# Side-chain substitutions in a minibinder against a streptococcal acetyltransferase

A lysine, with its long hydrocarbon stem and charged tip, stood out from a helix of the target, a GNAT family acetyltransferase from Streptococcus. A 63-residue minibinder was modelled against this surface. All structures and effects described here were computed, with each verdict resting on a prediction of the interface and none on an experiment.

Target sequence: MEITAFEERYQSQVIDFILRIQQEEFELSISLDEQPDLLDIKKYYPNRFWLATEKEQVIGCIGLVLLDNDNVALKKMFVHSAARQKGVGKLLMVQFMNYCQKCGIHSVFLGTTSRFKAAQYFYQKVGFAEITKDNLPDDFPILDVDDRFYQFHLN

Starting binder sequence: SYITIEFDDDGYIKGITAEIPEGASAAETAQINLLLAYLRDNRGIRKFSEEERREIERILREN

Predicted structure:
């Protein structure tokens, strides 16, 4: 198992991986049209999208979107169901936080669905605090399916 | 990195040593705690291959 930066050879695999979790595992009402960032990960996440891979198979991912005022959005955090007990999410978050630290990021914001109960518990254990939607930065990319929001203060 | 791992010859985690520096930032504290939780959850349960050990040691050096 390896943590690495996104490469274009993984583009189609990442789309299928994320959509399977969103639509098949969790039955969310979200389409690919609502997620144009998935269609071109290199464009939307230049050097800011990381993968966990096992024998060149994607088993996890995490993305970072730059916002104004040295804030960032944590996006597209998913771990394959079979890999969730191996701590893959912890290692992806370490990579994410390392980037934020080196770049002097002020705060990390995220939105998630209440259906992702394990993810919400994970964010709280990392040290994210729940916030209301009104406390998100104006340029935060809200998805219609997201109904819970969190913030991590770095600076 | 403020974390050191010892692996035994079979690939199990033998020991973990950690020092959190005074004045660590919130991001540094989160990274250290995530890595410690990962290592503690896997200690005594999982064998790490040579490649996996090199990967974890690389992650520790970069953080």

The lysine was the target's Lys90. The binder's first helix ran past it and reached the target's Phe152 and Leu154, while its second helix lay near the target's N-terminus. Each candidate was made from the baseline, the best design up to that point, and compared with it.

1. The first candidate had arginine in place of Tyr38, a first-helix residue that rested on the target's Gly87, Lys90 and Leu91. The modelled interaction became much weaker, and no reliable pose emerged. A positive charge was probably unwelcome beside Lys90 and a poor partner for the nonpolar Leu91.

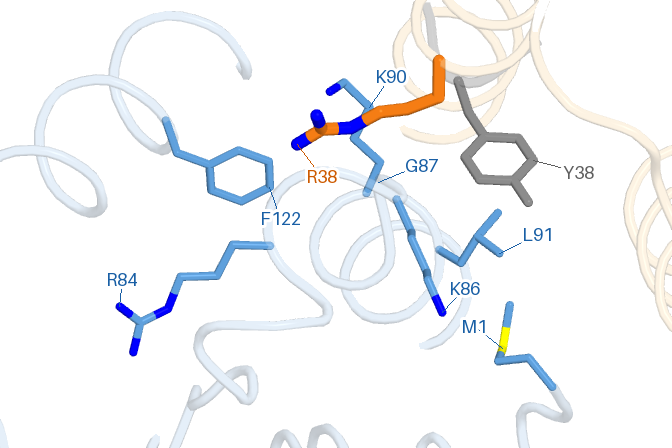
Arginine in place of Tyr38, overlaid on the earlier pose near Gly87, Lys90 and Leu91, with the old side chain gray, the new one orange and target residues blue. Throughout, dashed lines are the polar contacts of just the one model drawn; the text follows the consensus of the predictions, so the two can differ.

2. Isoleucine was put in place of Ala37, which touched the target's Lys90 from the first helix. This weakened the modelled interaction greatly. Isoleucine still met Lys90, but the binder's Tyr38 no longer did. A rigid side chain that branches close to the backbone may have crowded the lysine.

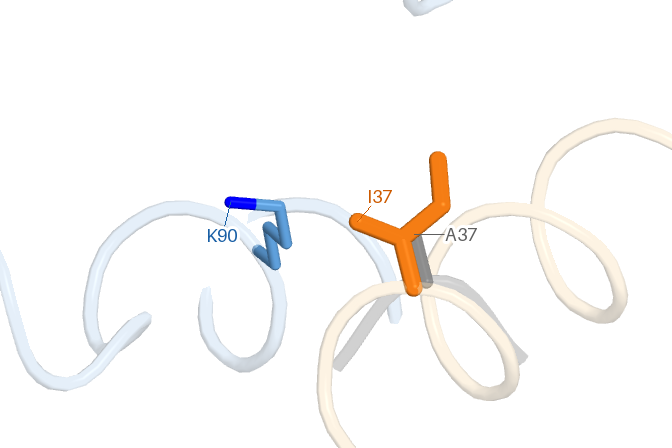
Isoleucine in place of Ala37, beside the target's Lys90.

3. Four first-helix substitutions came together: leucine in place of Ala27, arginine in place of Ala30, asparagine in place of Ala37 and histidine in place of Tyr38. On the target, Ala27 had touched Gln101 and Leu154, Ala30 had touched Phe152, and the other two lay against Lys90, with Tyr38 also covering Gly87 and Leu91. The modelled interaction was far weaker, with no dependable placement of the binder. Enlarging three alanines may have held the helix off the surface, though no single substitution could be blamed.

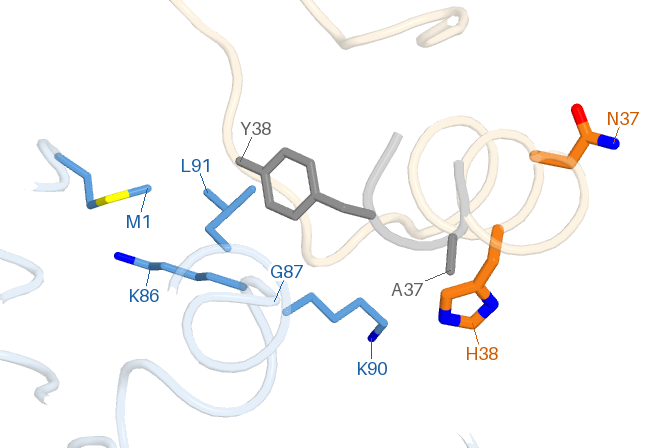
Histidine in place of Tyr38 and asparagine in place of Ala37, overlaid on the earlier pose near the target's Gly87, Lys90 and Leu91.

4. In the second helix, tyrosine was tried in place of Glu52, which only grazed the target's Met1. A much weaker modelled interaction followed, and the pose became uncertain. So faint an original contact did not explain the size of the loss.

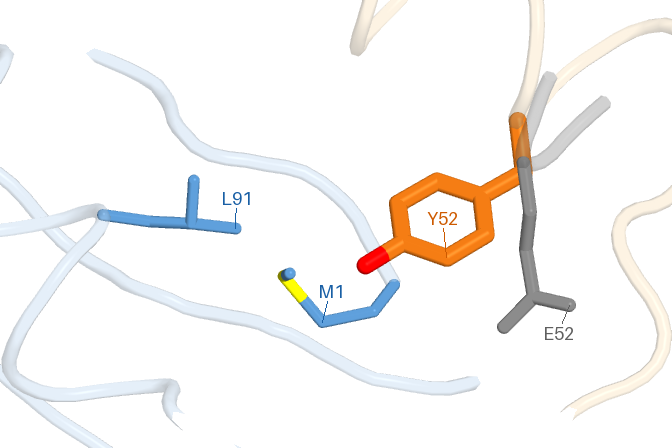
Tyrosine in place of Glu52, with the target's Met1 and Leu91.

5. The next candidate carried tyrosine in place of Asn42, a first-helix residue that brushed the target's Lys86. The modelled interaction fell off sharply, leaving no trustworthy pose. The ring may have been too large for this edge of the site, but the contacts gave little evidence.

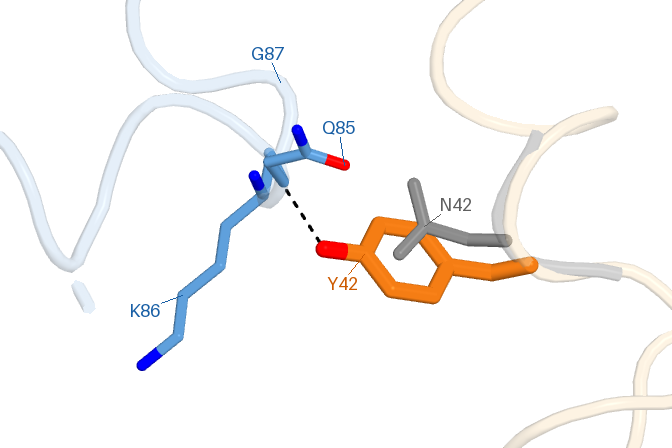
Tyrosine in place of Asn42, near the target's Gln85, Lys86 and Gly87.

6. Valine was introduced in place of Ala27, which sat against the target's Gln101 and Leu154. The modelled interaction got stronger. Valine kept both partners and reached the target's Met97, although the binder's Gln31 stopped packing against the target's Asn98. The added methyl groups probably filled a small nonpolar space. This candidate became the baseline.

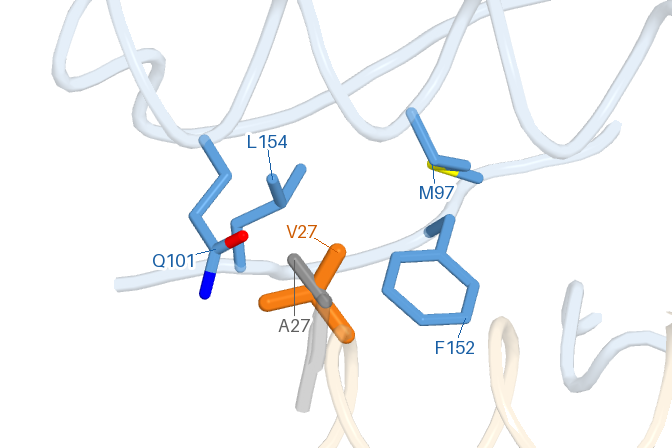
Valine in place of Ala27, among the target's Met97, Gln101, Phe152 and Leu154.

7. This candidate combined valine in place of Glu28, glutamine in place of Leu35, methionine in place of Arg58 and aspartate in place of Glu62. Leu35 had rested on the target's Val94, and Arg58 had hydrogen-bonded to the backbone of its Ile3. Glu28 and Glu62 had merely skimmed the target's Gln101 and Asn98, respectively. The modelled interaction was much weaker, and the binder found no convincing position. Making position 35 polar and removing the arginine's hydrogen bond were both plausible causes.

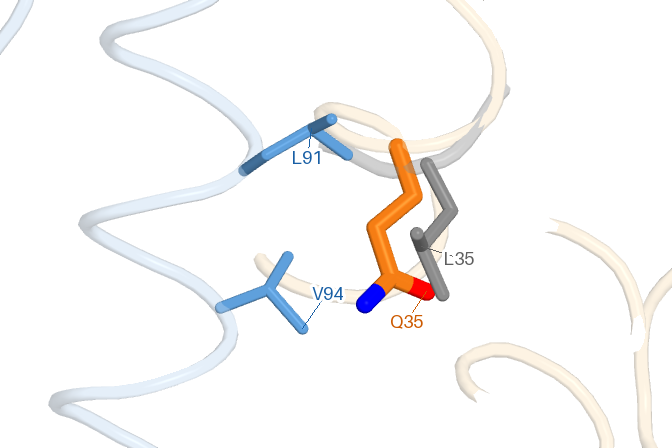
Glutamine in place of Leu35, overlaid on the earlier pose by the target's Leu91 and Val94.

8. Proline in place of Ala26 was paired with leucine in place of Ile59. Ala26, at the start of the first helix, touched the target's Phe152, and Ile59, in the second, lay on the target's Leu91. The pair weakened the modelled interaction. Proline kept the Phe152 contact, but leucine only grazed the target's Leu91, Val94 and Gln95, suggesting a looser fit of the second helix.

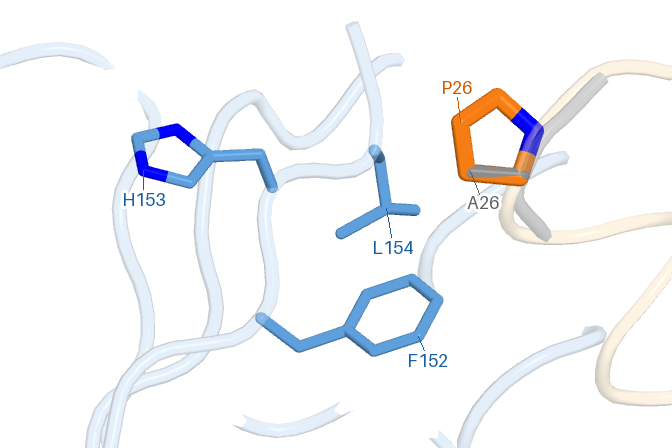
Proline in place of Ala26, beside the target's Phe152, His153 and Leu154.

9. Leucine in place of Ile59, the residue lying on the target's Leu91, was then tested alone. Again the modelled interaction was weaker. Leucine hardly reached Leu91, and the binder's Asn63 lost the target's Val94 and Asn98, while its Glu52 gained a hydrogen bond to the backbone of the target's Met1. In this background, moving the side chain's branch point apparently unsettled the end of the helix, so the previous loss need not have involved proline.

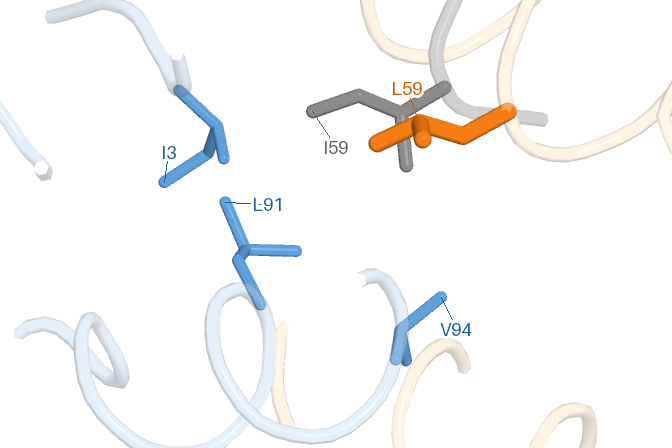
Leucine in place of Ile59, with the target's Ile3, Leu91 and Val94.

10. The second helix received valine in place of Ile56 and arginine in place of Glu62, residues in light contact with the target's Leu91 and Asn98, respectively. The modelled interaction weakened. Arginine formed a hydrogen bond to the target's Gln95, but valine made no steady contact, and the binder's Asn63 again left the target's Val94 and Asn98. The new bond seemingly did not repay the lost packing.

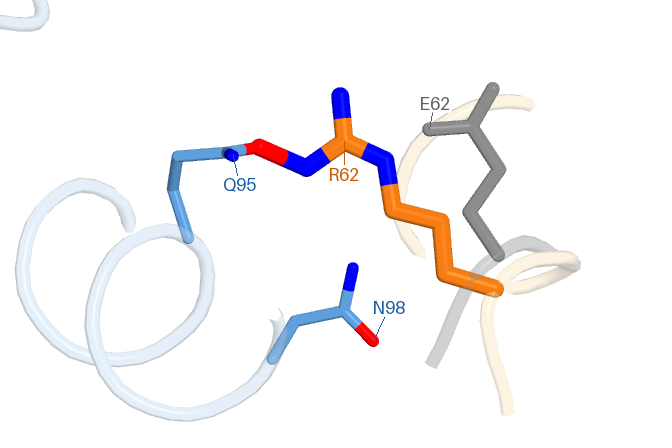
Arginine in place of Glu62, near the target's Gln95 and Asn98.

11. Another candidate had proline in place of Ala26, glutamate in place of Ala37, threonine in place of Glu55 and glutamine in place of Asn63. On the target, Ala26 had touched Phe152, Ala37 had touched Lys90, and Asn63 had met Val94 and Asn98. Glu55 had lain against the target's Glu2 and hydrogen-bonded to the backbone of its Ile3. Together they strengthened the modelled interaction. Proline extended to the target's Leu154 and Asn155, and glutamate formed salt bridges with its Lys90 and Lys125. Threonine nestled against the target's Glu2 and Ile3 and hydrogen-bonded to its Met1 backbone, as the binder's Glu51 now did too, while glutamine made only glancing contact. Better charge matching and broader packing were likely contributors, though none was isolated. All four were carried into the baseline.

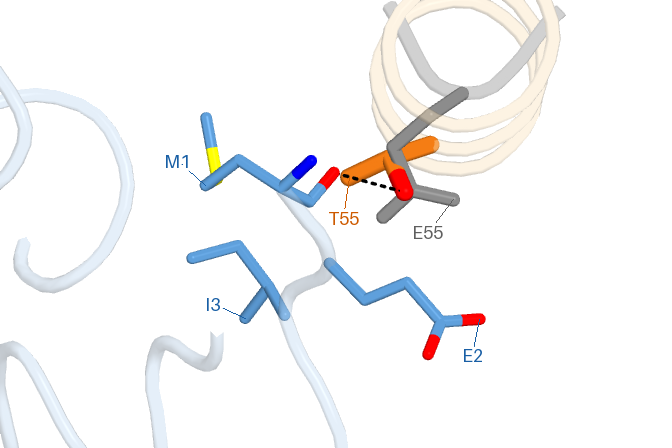
Threonine in place of Glu55, against the target's Met1, Glu2 and Ile3.

12. Aspartate in place of Leu34 accompanied isoleucine in place of Glu52. Leu34 sat in a pocket formed by the target's Lys90, Met93, Val94, Phe122 and Val126, and Glu52 now rested on the target's Met1. The modelled interaction became far weaker, without a credible pose. Burying a carboxylate among nonpolar groups is costly and was a likely cause, although position 52 had also proved sensitive.

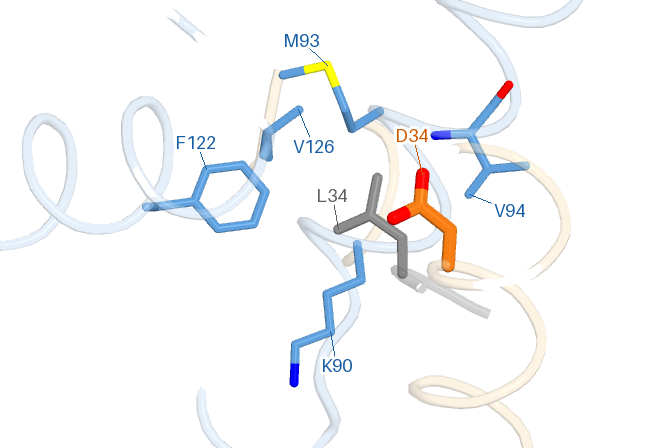
Aspartate in place of Leu34, overlaid on the earlier pose among the target's Lys90, Met93, Val94, Phe122 and Val126.

13. Valine was put in place of Tyr38 and alanine in place of Glu51. The tyrosine had covered the target's Lys86, Gly87, Lys90 and Leu91. The glutamate had touched the target's Met1, hydrogen-bonding to its backbone, and pressed against the like-charged Glu2. The modelled interaction was essentially unchanged, and the baseline stood. Valine kept the tyrosine's partners except Lys86, while alanine touched only Glu2. Position 38 evidently could do without a ring, although relief of repulsion at position 51 may have masked a loss.

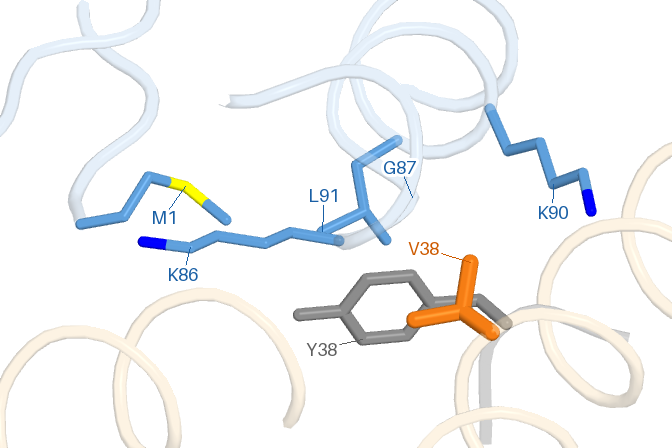
Valine in place of Tyr38, with the target's Lys86, Gly87, Lys90 and Leu91.

14. Tyrosine was tried alone in place of Glu51, the neighbor of the target's Met1 and Glu2. The result was a weaker modelled interaction. Tyrosine touched and hydrogen-bonded to Glu2 but gave up Met1. The binder's Thr55 also lost Glu2, and its Arg58 lost a hydrogen bond to the target's Gln95. Since alanine had been tolerated in the previous pair, the ring's bulk may have disturbed nearby contacts.

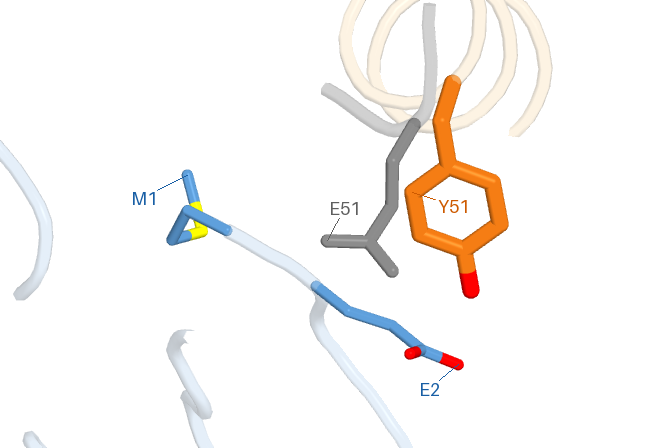
Tyrosine in place of Glu51, beside the target's Met1 and Glu2.

15. A further candidate had alanine in place of Val27, tyrosine in place of Leu34, glutamine in place of Glu52 and aspartate in place of Glu62. Val27 had met the target's Met97, Gln101 and Leu154, and Leu34 had filled the nonpolar pocket. Glu52 had touched the target's Met1, and Glu62 had skimmed its Gln95, Asn98 and Lys102. The modelled interaction weakened drastically, and no firm pose remained. The set undid the earlier gain at position 27 and may have overfilled the pocket, but these effects could not be separated.

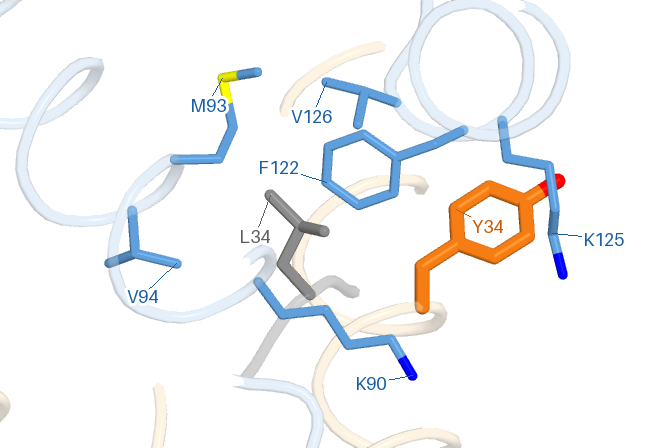
Tyrosine in place of Leu34, overlaid on the earlier pose near the target's Met93, Val94, Phe122 and Val126.

16. Threonine in place of Gln31 was combined with leucine in place of Ile59. Gln31 touched the target's Met97, while Ile59 by now only brushed the target's Ile3, Leu91, Val94 and Gln95. The modelled interaction grew stronger. Threonine met both Val94 and Met97, and leucine settled onto Leu91, Val94 and Gln95, its backbone hydrogen-bonding to the target's Asn98. The binder's Tyr38 lost the target's Lys90, and its Thr55 lost the bond to Met1. Leucine had been unfavorable earlier, so the shorter residue at 31 or the intervening substitutions may have let it seat. Both entered the baseline.

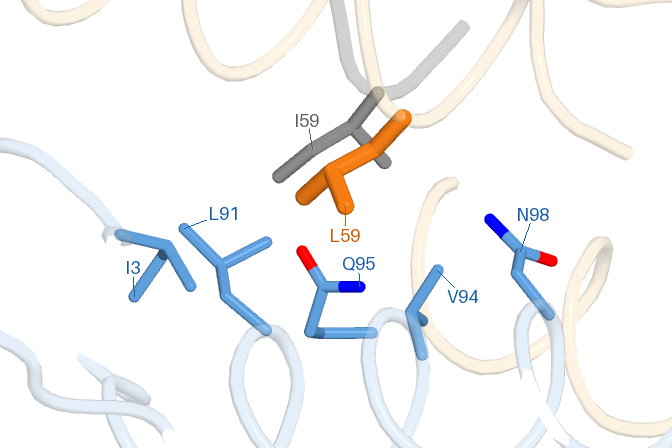
Leucine in place of Ile59, among the target's Ile3, Leu91, Val94, Gln95 and Asn98.

17. This candidate carried phenylalanine in place of Val27, tryptophan in place of Glu28, glutamate in place of Asp41 and alanine in place of Glu51. On the target, Val27 had met Met97, Gln101 and Leu154, Glu28 had grazed Gln101, Asp41 had formed a salt bridge with Lys90, and Glu51 had touched Met1 and Glu2. The modelled interaction came out weaker. Phenylalanine added the target's Asn98, tryptophan found no lasting partner, and alanine kept only Glu2. Glu41 preserved its salt bridge, but the binder's Glu37 lost its own to Lys90, and Asn42 lost a hydrogen bond to the target's Lys86 backbone. The longer acid may have competed for the lysine, or the rings may have shifted the helix.

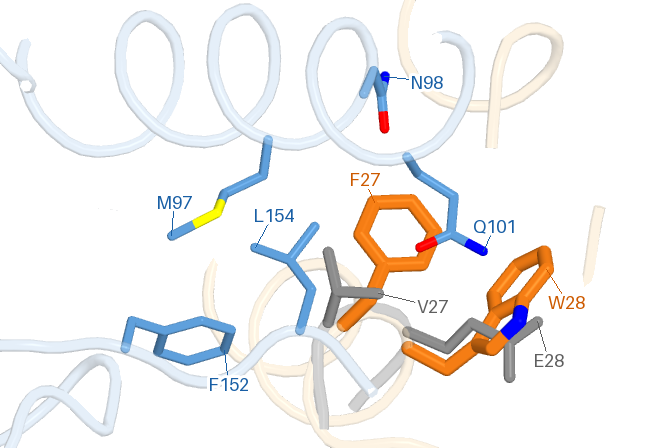
Phenylalanine in place of Val27 and tryptophan in place of Glu28, near the target's Met97, Asn98, Gln101, Phe152 and Leu154.

The best design was candidate 16, whose modelled interaction was far stronger than the starting binder's and whose interface was predicted with confidence. It differed from the start by Pro26, Val27, Thr31, Glu37, Thr55, Leu59 and Gln63.

Final binder sequence: SYITIEFDDDGYIKGITAEIPEGASPVETATINLLLEYLRDNRGIRKFSEEERRTIERLLREQ

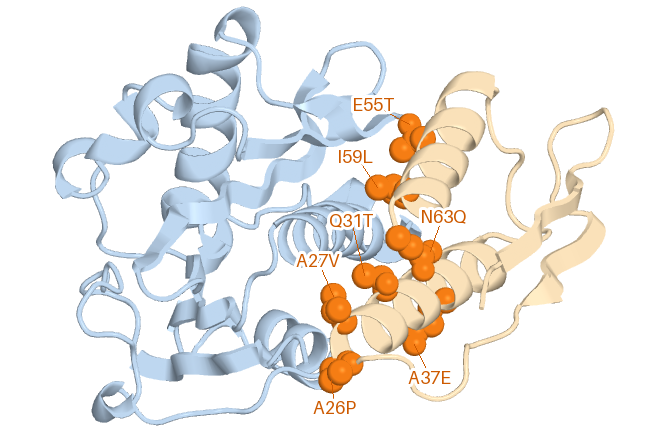
The final complex, with the target pale blue, the binder pale orange and the side chains that differ from the start shown as orange spheres.

The predictions favored a first helix carrying modest, mostly nonpolar side chains along the target. Binder Leu34 filled the pocket by the target's Met93, Val94, Phe122 and Val126, flanked by binder Thr31 and Leu35. Valine suited position 27, between the target's Met97 and Leu154, while binder Pro26 and Ala30 covered the target's Phe152. The target's Lys90 was matched by acids at binder positions 37 and 41, and position 38 took tyrosine or, in one combination, valine. In the second helix, the favored design had Thr55 beside the target's Glu2, Arg58 bonding to its Ile3 backbone and Gln95, and Leu59 on its Leu91, the last only in a suitable background.

The predictions disfavored arginine at binder position 38, isoleucine at 37, and tyrosine at the peripheral positions 42, 51 and 52. Charge or extra bulk at 34 and a polar residue at 35 also looked best avoided, although these were tested only alongside other substitutions.